# Working through the interface of a helical minibinder

The starting design is a 67-residue minibinder that lays two helices across a mostly helical surface of its target, an ANTAR domain-containing protein from Mycobacterium.

Target: MIFAAIEHTQPAAELWTHIARRLRGQPRAEALTIAAVAYCLHGDTVRAGIAIDTALEEAHTAHAPAPRLTQLLLTALRAGIPPEQIRRVIVDSATQPGHD

Starting binder: HYSPRQVRKFFKLLYENVEKGYELLKSYRRKVRVEGVSEEKAYEELLEKAAKVIAGFAAGLEEIAAE

The two are predicted to dock like this:
């Protein structure tokens, strides 16, 4: 389960981007947030950044709050945190190390 | 600001929802390529399931944020 996302991150990102094209408002922003994470896991920071920017613009246009993790991801990318480090945090969180 | 536990839960939720996207795609491909379901019907099922995934993701985000 956990390692399947690592192997299939590009198809997952493309699916969520495709689904987002069929949506509007906050659901679209949320689908794009999932796509951004998948692009980060794949190592495609350019597409991750585009997905994040689009999600924030969509939330703003819809007068909805930005999805919480979109803001977190944007902050990390703008701070220059390496995509590899973001990937490592996500993978470590999903595997749940033995203690907190 | 979020606690380290909340941040871990956010990333776990993200990872799970990336995986669900791949499972939806795999299910769609199997229905069309193996089971002979029409592309139109398989796509409609994909969109319906994706909407449920997005709703669960949104609810999960709010639940973690409220901790």
């Amino acid at each position: 389960m956990i390692f399947a996302a690592i192997e299939h991150t590009q198809p997952a990102a493309e699916l969520w981007t495709h689904i987002a094209r069929r949506l509007r408002g906050q659901p679209r922003a949320e689908a794009l947030t999932i796509a951004a994470v998948a692009y980060c896991l794949h190592g495609d920071t350019v597409r991750a950044g585009i997905a994040i920017d689009t999600a924030l613009e969509e939330a703003h246009t819809a007068h909805a709050p930005a999805p919480r993790l979109t803001q977190l991801l944007l902050t990390a990318l703008r701070a220059g945190i390496p995509p590899e480090q973001i990937r490592r945090v996500i993978v470590d969180s999903a595997t749940q190390p033995g203690h907190d | 600001h979020y606690s380290p536990r909340q941040v871990r839960k956010f990333f776990k939720l993200l990872y799970e929802n990336v995986e669900k996207g791949y499972e939806l795609l795999k299910s769609y491909r199997r229905k069309v390529r193996v089971e002979g379901v029409s592309e139109e019907k398989a796509y409609e099922e994909l969109l319906e399931k994706a909407a449920k995934v997005i709703a669960g993701f949104a609810a999960g985000l709010e639940e973690i944020a409220a901790e």

On binder helix 1, Phe10, Phe11, Leu14, Tyr15 and Val18 cover hydrophobic target residues including Val37, Leu69 and Ile90. On helix 2, Ala50, Val53 and Ile54 gather around target Trp16, while Phe57 lies against target Glu30, Thr33 and Ile34. All structures and outcomes here reflect a computed view of the interface, not laboratory measurements.

## Step 1: Y2I

Binder Tyr2, in the N-terminal loop, hydrogen-bonds to target Arg68. With Y2I, predicted affinity improves greatly over the start, and the mutation is kept.

Ile2 rests against target Arg68, Leu69 and Leu72, although binder Phe11, Leu14 and Leu61 lose contacts with those leucines. In this background, nonpolar packing from the loop may be worth more than the hydrogen bond.

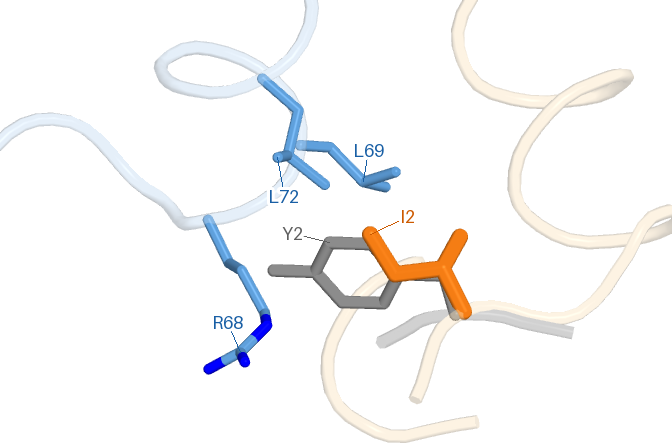
Y2I, with the old side chain in gray, the new one in orange, and target Arg68, Leu69 and Leu72 in blue. Dashes in these pictures mark polar contacts in a single prediction; a bond that most other predictions lack is treated as absent in the text.

## Step 2: Y15R

Tyr15, on binder helix 1, lies against target Leu41 and Ile90. The Y15R variant is predicted to bind much less strongly than the best design so far, so tyrosine stays.

Arg15 only grazes target Ile90 and Ala94, and binder Tyr43 loses its hydrogen bond to target Arg22. A flexible, charged chain is probably a poor cover for this hydrophobic patch.

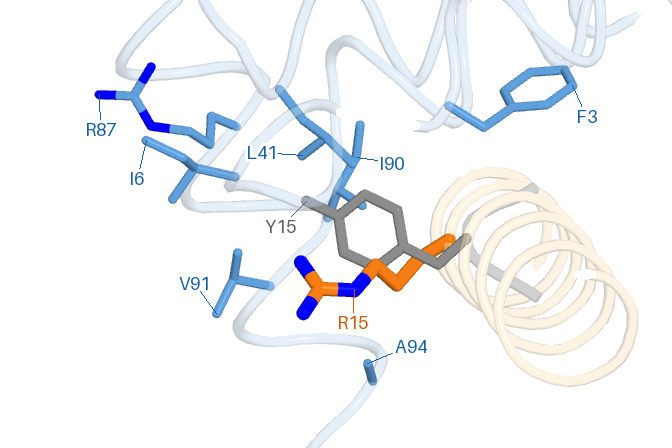
Y15R with target Leu41, Ile90 and Ala94.

## Step 3: F10L

Binder Phe10, also on helix 1, touches target Leu69, Thr70 and Leu73. Against the target, F10L is modelled to perform far worse than the best design so far and is dropped.

Leu10 reaches only target Leu69, suggesting that the ring's breadth matters in this arrangement.

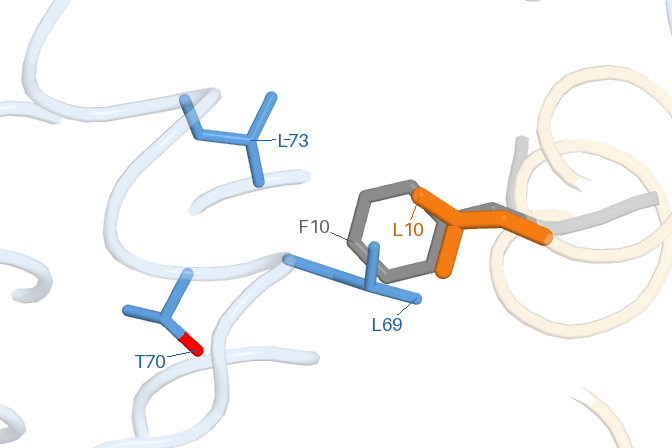
F10L beside target Leu69, Thr70 and Leu73.

## Step 4: V18I

Val18, midway along binder helix 1, sits against target Val37 and Ala38. Predicted affinity falls sharply with V18I, and valine stays.

Ile18 touches the same residues, so the contacts don't explain the drop. There may simply be no room for an extra methylene.

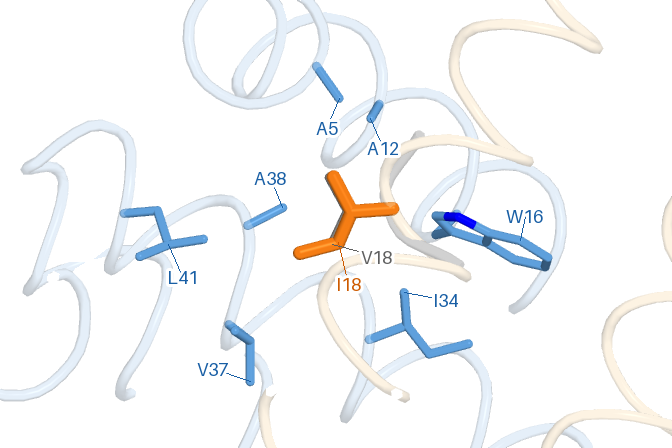
V18I among target Val37, Ala38 and Leu41.

## Step 5: R5H

Arg5, early in binder helix 1, has no lasting contact with the target. The R5H variant is expected to bind about as strongly as the best design so far and is not adopted.

His5 finds no steady partner either, which probably explains the indifference.

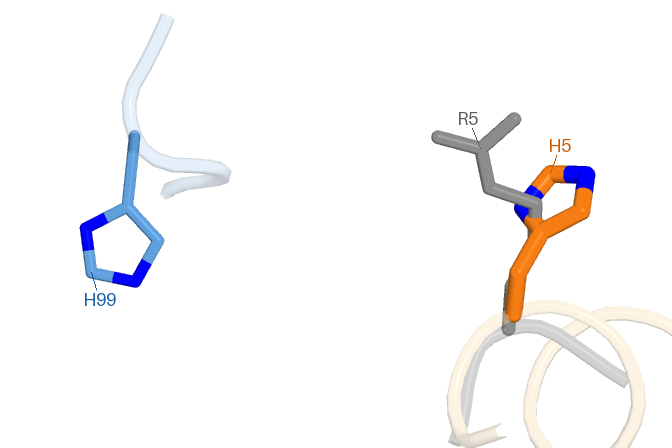
R5H shown with target His99.

## Step 6: L61Q

Leu61, on binder helix 2, only brushes target Pro67 and Thr70. L61Q is predicted to perform better, and it joins Y2I in the best design so far.

Gln61 hydrogen-bonds to target Glu30 and the backbone of Arg68 and Leu69, and also leans on Leu69. Its amide can both donate and accept hydrogen bonds, likely satisfying polar groups that leucine cannot. Elsewhere, binder Arg8 gains a salt bridge to target Asp100, while binder Ile2 loses its packing against target Arg68 and Leu69.

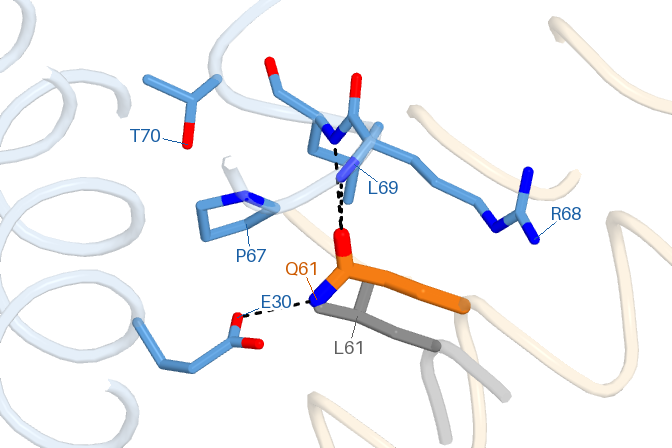
L61Q with target Glu30, Pro67, Arg68, Leu69 and Thr70.

## Step 7: F11L

Phe11, on binder helix 1, covers target Val89 and Ile90. With F11L, computed affinity is about unchanged, and the mutation is not carried forward.

Leu11 keeps both partners, so a smaller hydrophobe seems sufficient. Binder Arg8 loses its salt bridge, hinting that this pairing contributes little.

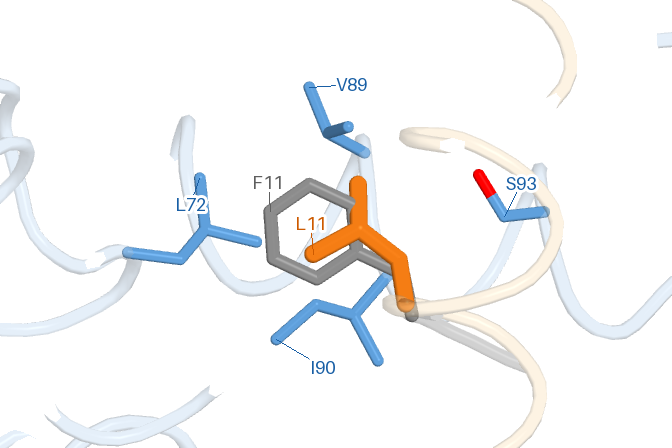
F11L near target Leu72, Val89, Ile90 and Ser93.

## Step 8: V18I

With Gln61 in place, binder Val18 contacts target Val37, Ala38 and Leu41. Here the V18I variant is predicted to bind far less strongly and is set aside.

Ile18 loses target Leu41, and the backbone hydrogen bond from binder Asn17 to target Trp16 disappears. The extra bulk may push helix 1 off its seat.

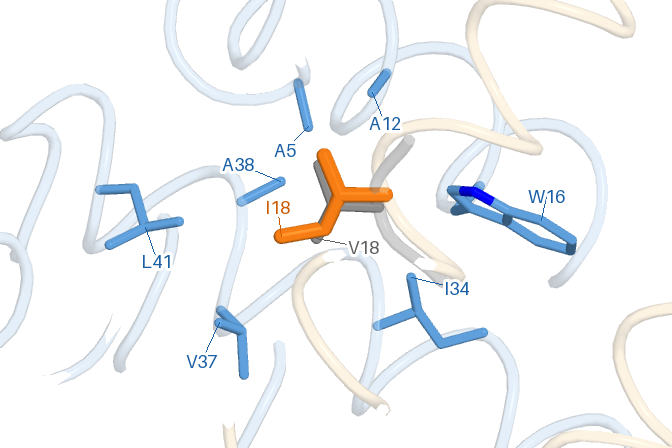
V18I with target Trp16, Val37, Ala38 and Leu41.

## Step 9: F57I

Phe57, on binder helix 2, spans target Glu30, Thr33, Ile34 and Leu69. In the prediction, F57I performs much worse than the best design so far, so the ring stays.

Ile57 retains only target Ile34, and binder Asn17 loses its bond to target Trp16. A short, branched side chain apparently cannot bridge this surface.

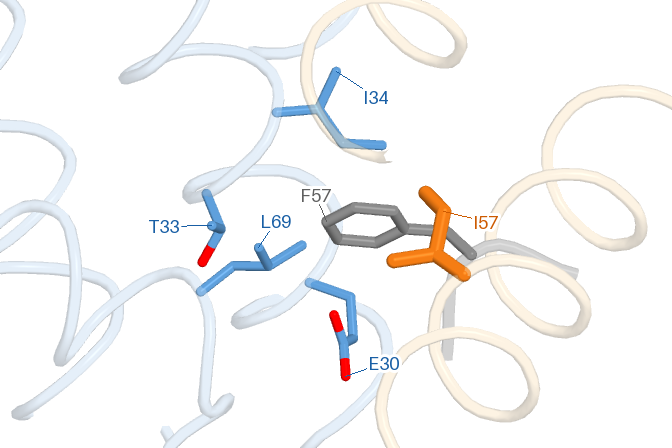
F57I facing target Glu30, Thr33, Ile34 and Leu69.

## Step 10: Q61I

Binder Gln61 links target Glu30 to the backbone of Arg68 and Leu69. Modelled affinity is greatly diminished with Q61I, and glutamine is retained.

Ile61 makes no steady target contact. With both leucine and isoleucine trailing glutamine, hydrogen bonding looks like the main job at this position.

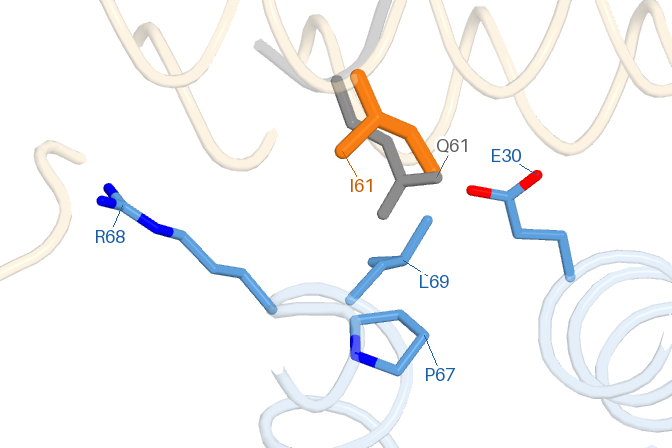
Q61I beside target Glu30, Pro67, Arg68 and Leu69.

## Step 11: F57R

Binder Phe57 touches the target's acidic Glu30 as well as Thr33, Ile34 and Leu69. The F57R variant is expected to bind much more weakly and is dropped.

Arg57 forms a salt bridge with target Glu30 and keeps the other partners. However, binder Gln61 loses its bond to that glutamate, and binder Asn17 its bond to target Trp16. The arginine may compete with Gln61 while filling the space less well than a ring.

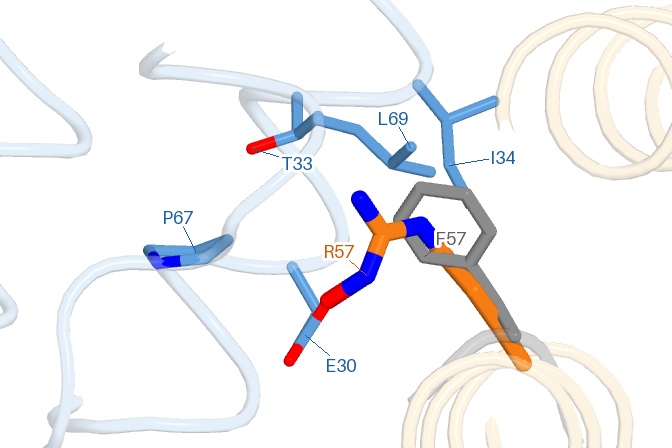
F57R with target Glu30, Thr33, Ile34 and Leu69.

## Step 12: F57L

This mutation puts an aliphatic side chain where binder Phe57 meets target Glu30, Thr33, Ile34 and Leu69. F57L is computed to perform far worse, so Phe57 remains.

Leu57 holds target Ile34 and Leu69 but misses Glu30 and Thr33, and binder Asn17 again loses its hydrogen bond. Hydrophobicity alone seems insufficient without the ring's size and flat shape.

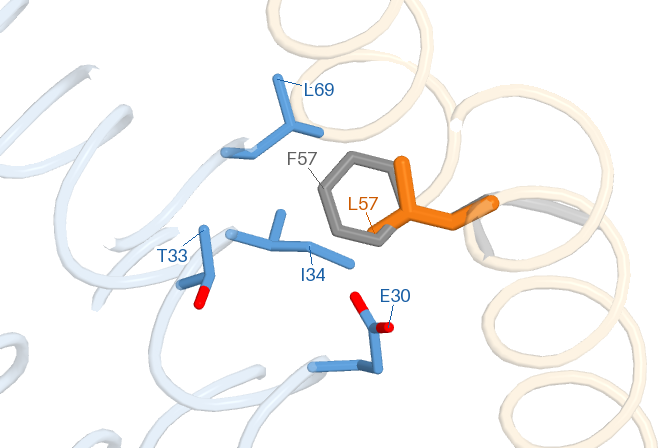
F57L near target Glu30, Thr33, Ile34 and Leu69.

## Step 13: I2Y

Binder Ile2 now only skims target Leu72, and I2Y restores the starting residue. Predicted affinity improves over the best design so far, and tyrosine is carried forward.

Tyr2 regains its hydrogen bond to target Arg68. The reversal of step 1 probably reflects context: once Gln61 arrived, isoleucine lost most of the packing that had favored it.

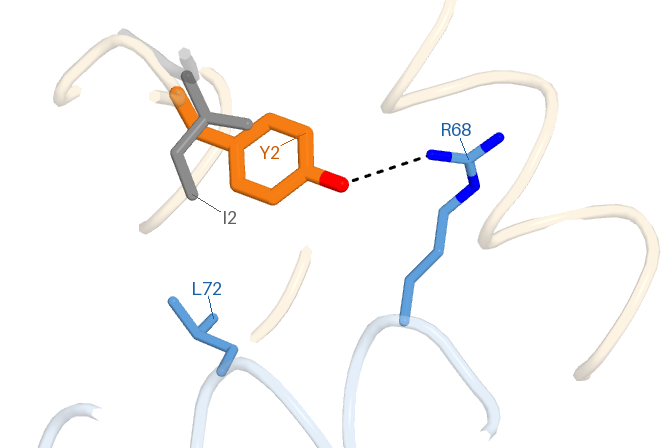
I2Y with target Arg68 and Leu72.

## Step 14: F10L

In the binder carrying Tyr2 and Gln61, Phe10 rests on target Leu69 and Leu72. The F10L variant is predicted to bind about as strongly, and Phe10 stays.

Leu10 preserves both contacts, unlike in step 3. Leucine seems adequate when it can reach the same partners as the ring.

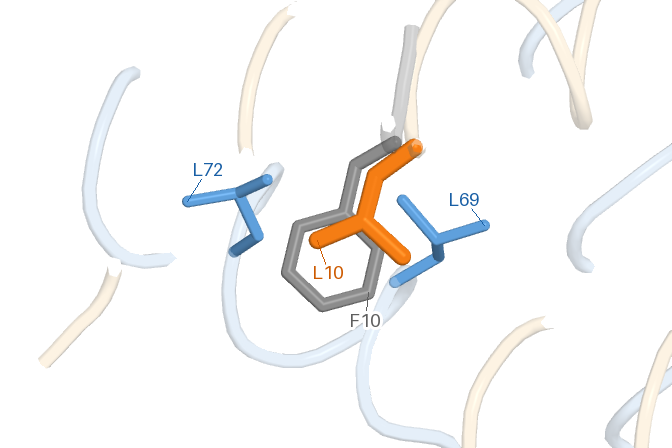
F10L beside target Leu69 and Leu72.

## Step 15: L24W

Leu24, on binder helix 1, touches target Trp16. L24W is modelled to perform far worse than the best design so far and is discarded.

Trp24 still meets target Trp16, but binder Val53 no longer does. Binder Tyr43 also loses its hydrogen bond to target Arg22, though new bonds form elsewhere. The bulky indole may crowd the site and shift helix 2.

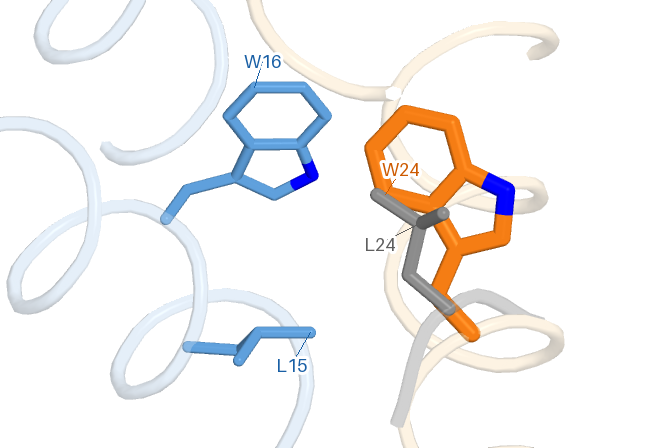
L24W with target Leu15 and Trp16.

## Step 16: F11L

With Tyr2 restored, binder Phe11 still lies on target Val89 and Ile90. Expected affinity holds roughly level with F11L, and the design keeps Phe11.

Leu11 maintains those contacts and adds target Ser93, again suggesting that aromaticity is optional here.

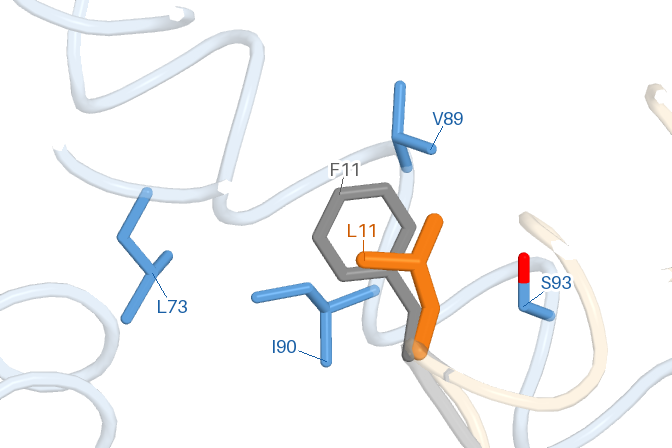
F11L among target Leu73, Val89, Ile90 and Ser93.

## Step 17: L25K

Leu25, on binder helix 1, makes only glancing contact with target Pro11 and Leu15. The L25K variant is predicted to bind about equally well and is not taken up.

Lys25 lies against target Pro11 and forms a salt bridge with target Glu14. The cost of desolvating and ordering the charged groups may cancel their attraction.

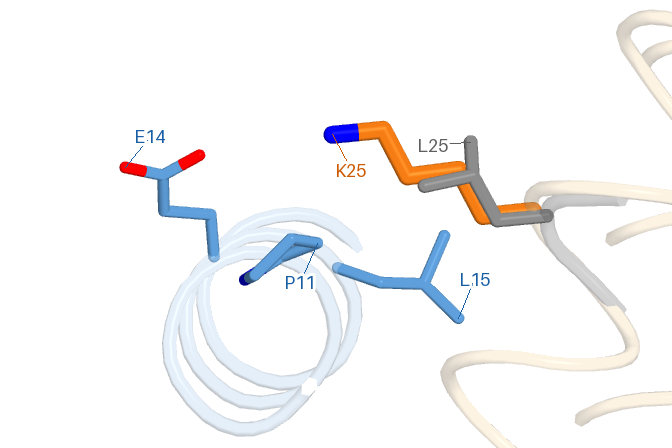
L25K near target Pro11, Glu14 and Leu15.

## Step 18: L14G

Leu14, on binder helix 1, contacts target Val37 and Leu69. L14G is predicted to perform better than the best design so far and is kept.

Gly14 hardly reaches either residue, but its neighbors rearrange. Binder Phe11 gains target Leu69 and Leu73, while binder Phe10 trades target Leu69 for Arg68. Glycine usually destabilizes helices, so the benefit may come from giving these rings room to settle.

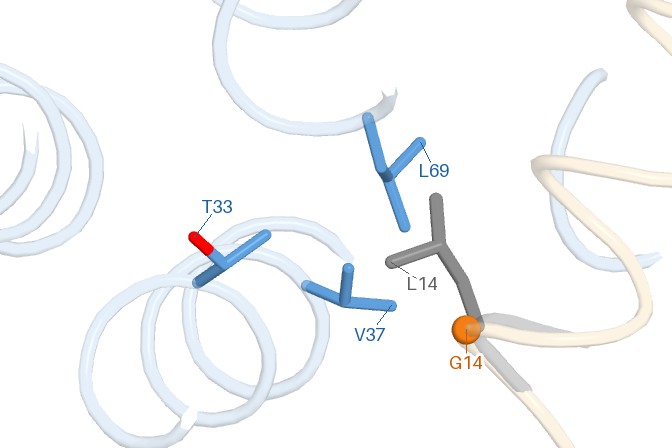
L14G with target Thr33, Val37 and Leu69.

## The resulting design: L14G+L61Q

The best design overall differs from the start by L14G+L61Q. It is predicted to bind far better, and its interface is modelled with confidence.

Final binder: HYSPRQVRKFFKLGYENVEKGYELLKSYRRKVRVEGVSEEKAYEELLEKAAKVIAGFAAGQEEIAAE

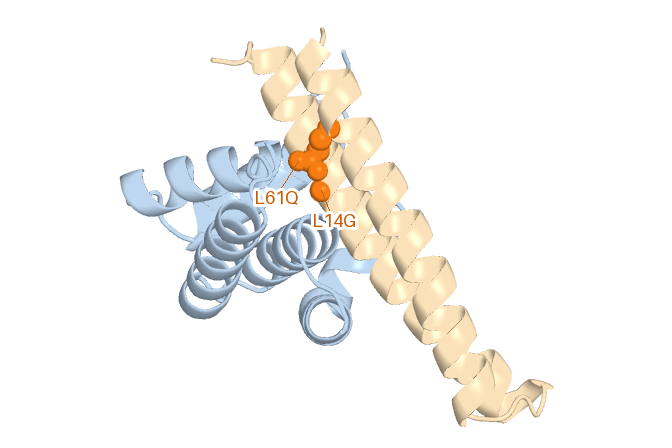
The whole final complex, with the target in pale blue, the binder in pale orange and the L14G+L61Q positions as orange spheres.

## What this target wants from a binder

On binder helix 2, the predictions favor Phe57 spanning target Glu30, Thr33, Ile34 and Leu69, with Gln61 hydrogen-bonding to Glu30 and the nearby target backbone. On helix 1, they favor aromatic Tyr15 over target Leu41 and Ile90, and compact Val18 against target Val37 and Ala38. Glycine beats leucine at binder position 14 in the one background tried.

Other binder preferences depend on context. With Gln61 present, position 2 favors tyrosine bonded to target Arg68. Leucine is tolerated at 11, and at 10 alongside Tyr2 and Gln61, though neither swap was tested with Gly14.

The predictions argue against extra bulk at binder positions 18 and 24, arginine at 15 or 57, and aliphatic residues at 57 or 61. They also give little reason to chase salt bridges: the variant with one at position 25 is no better, and the variant with one at 57 is far worse.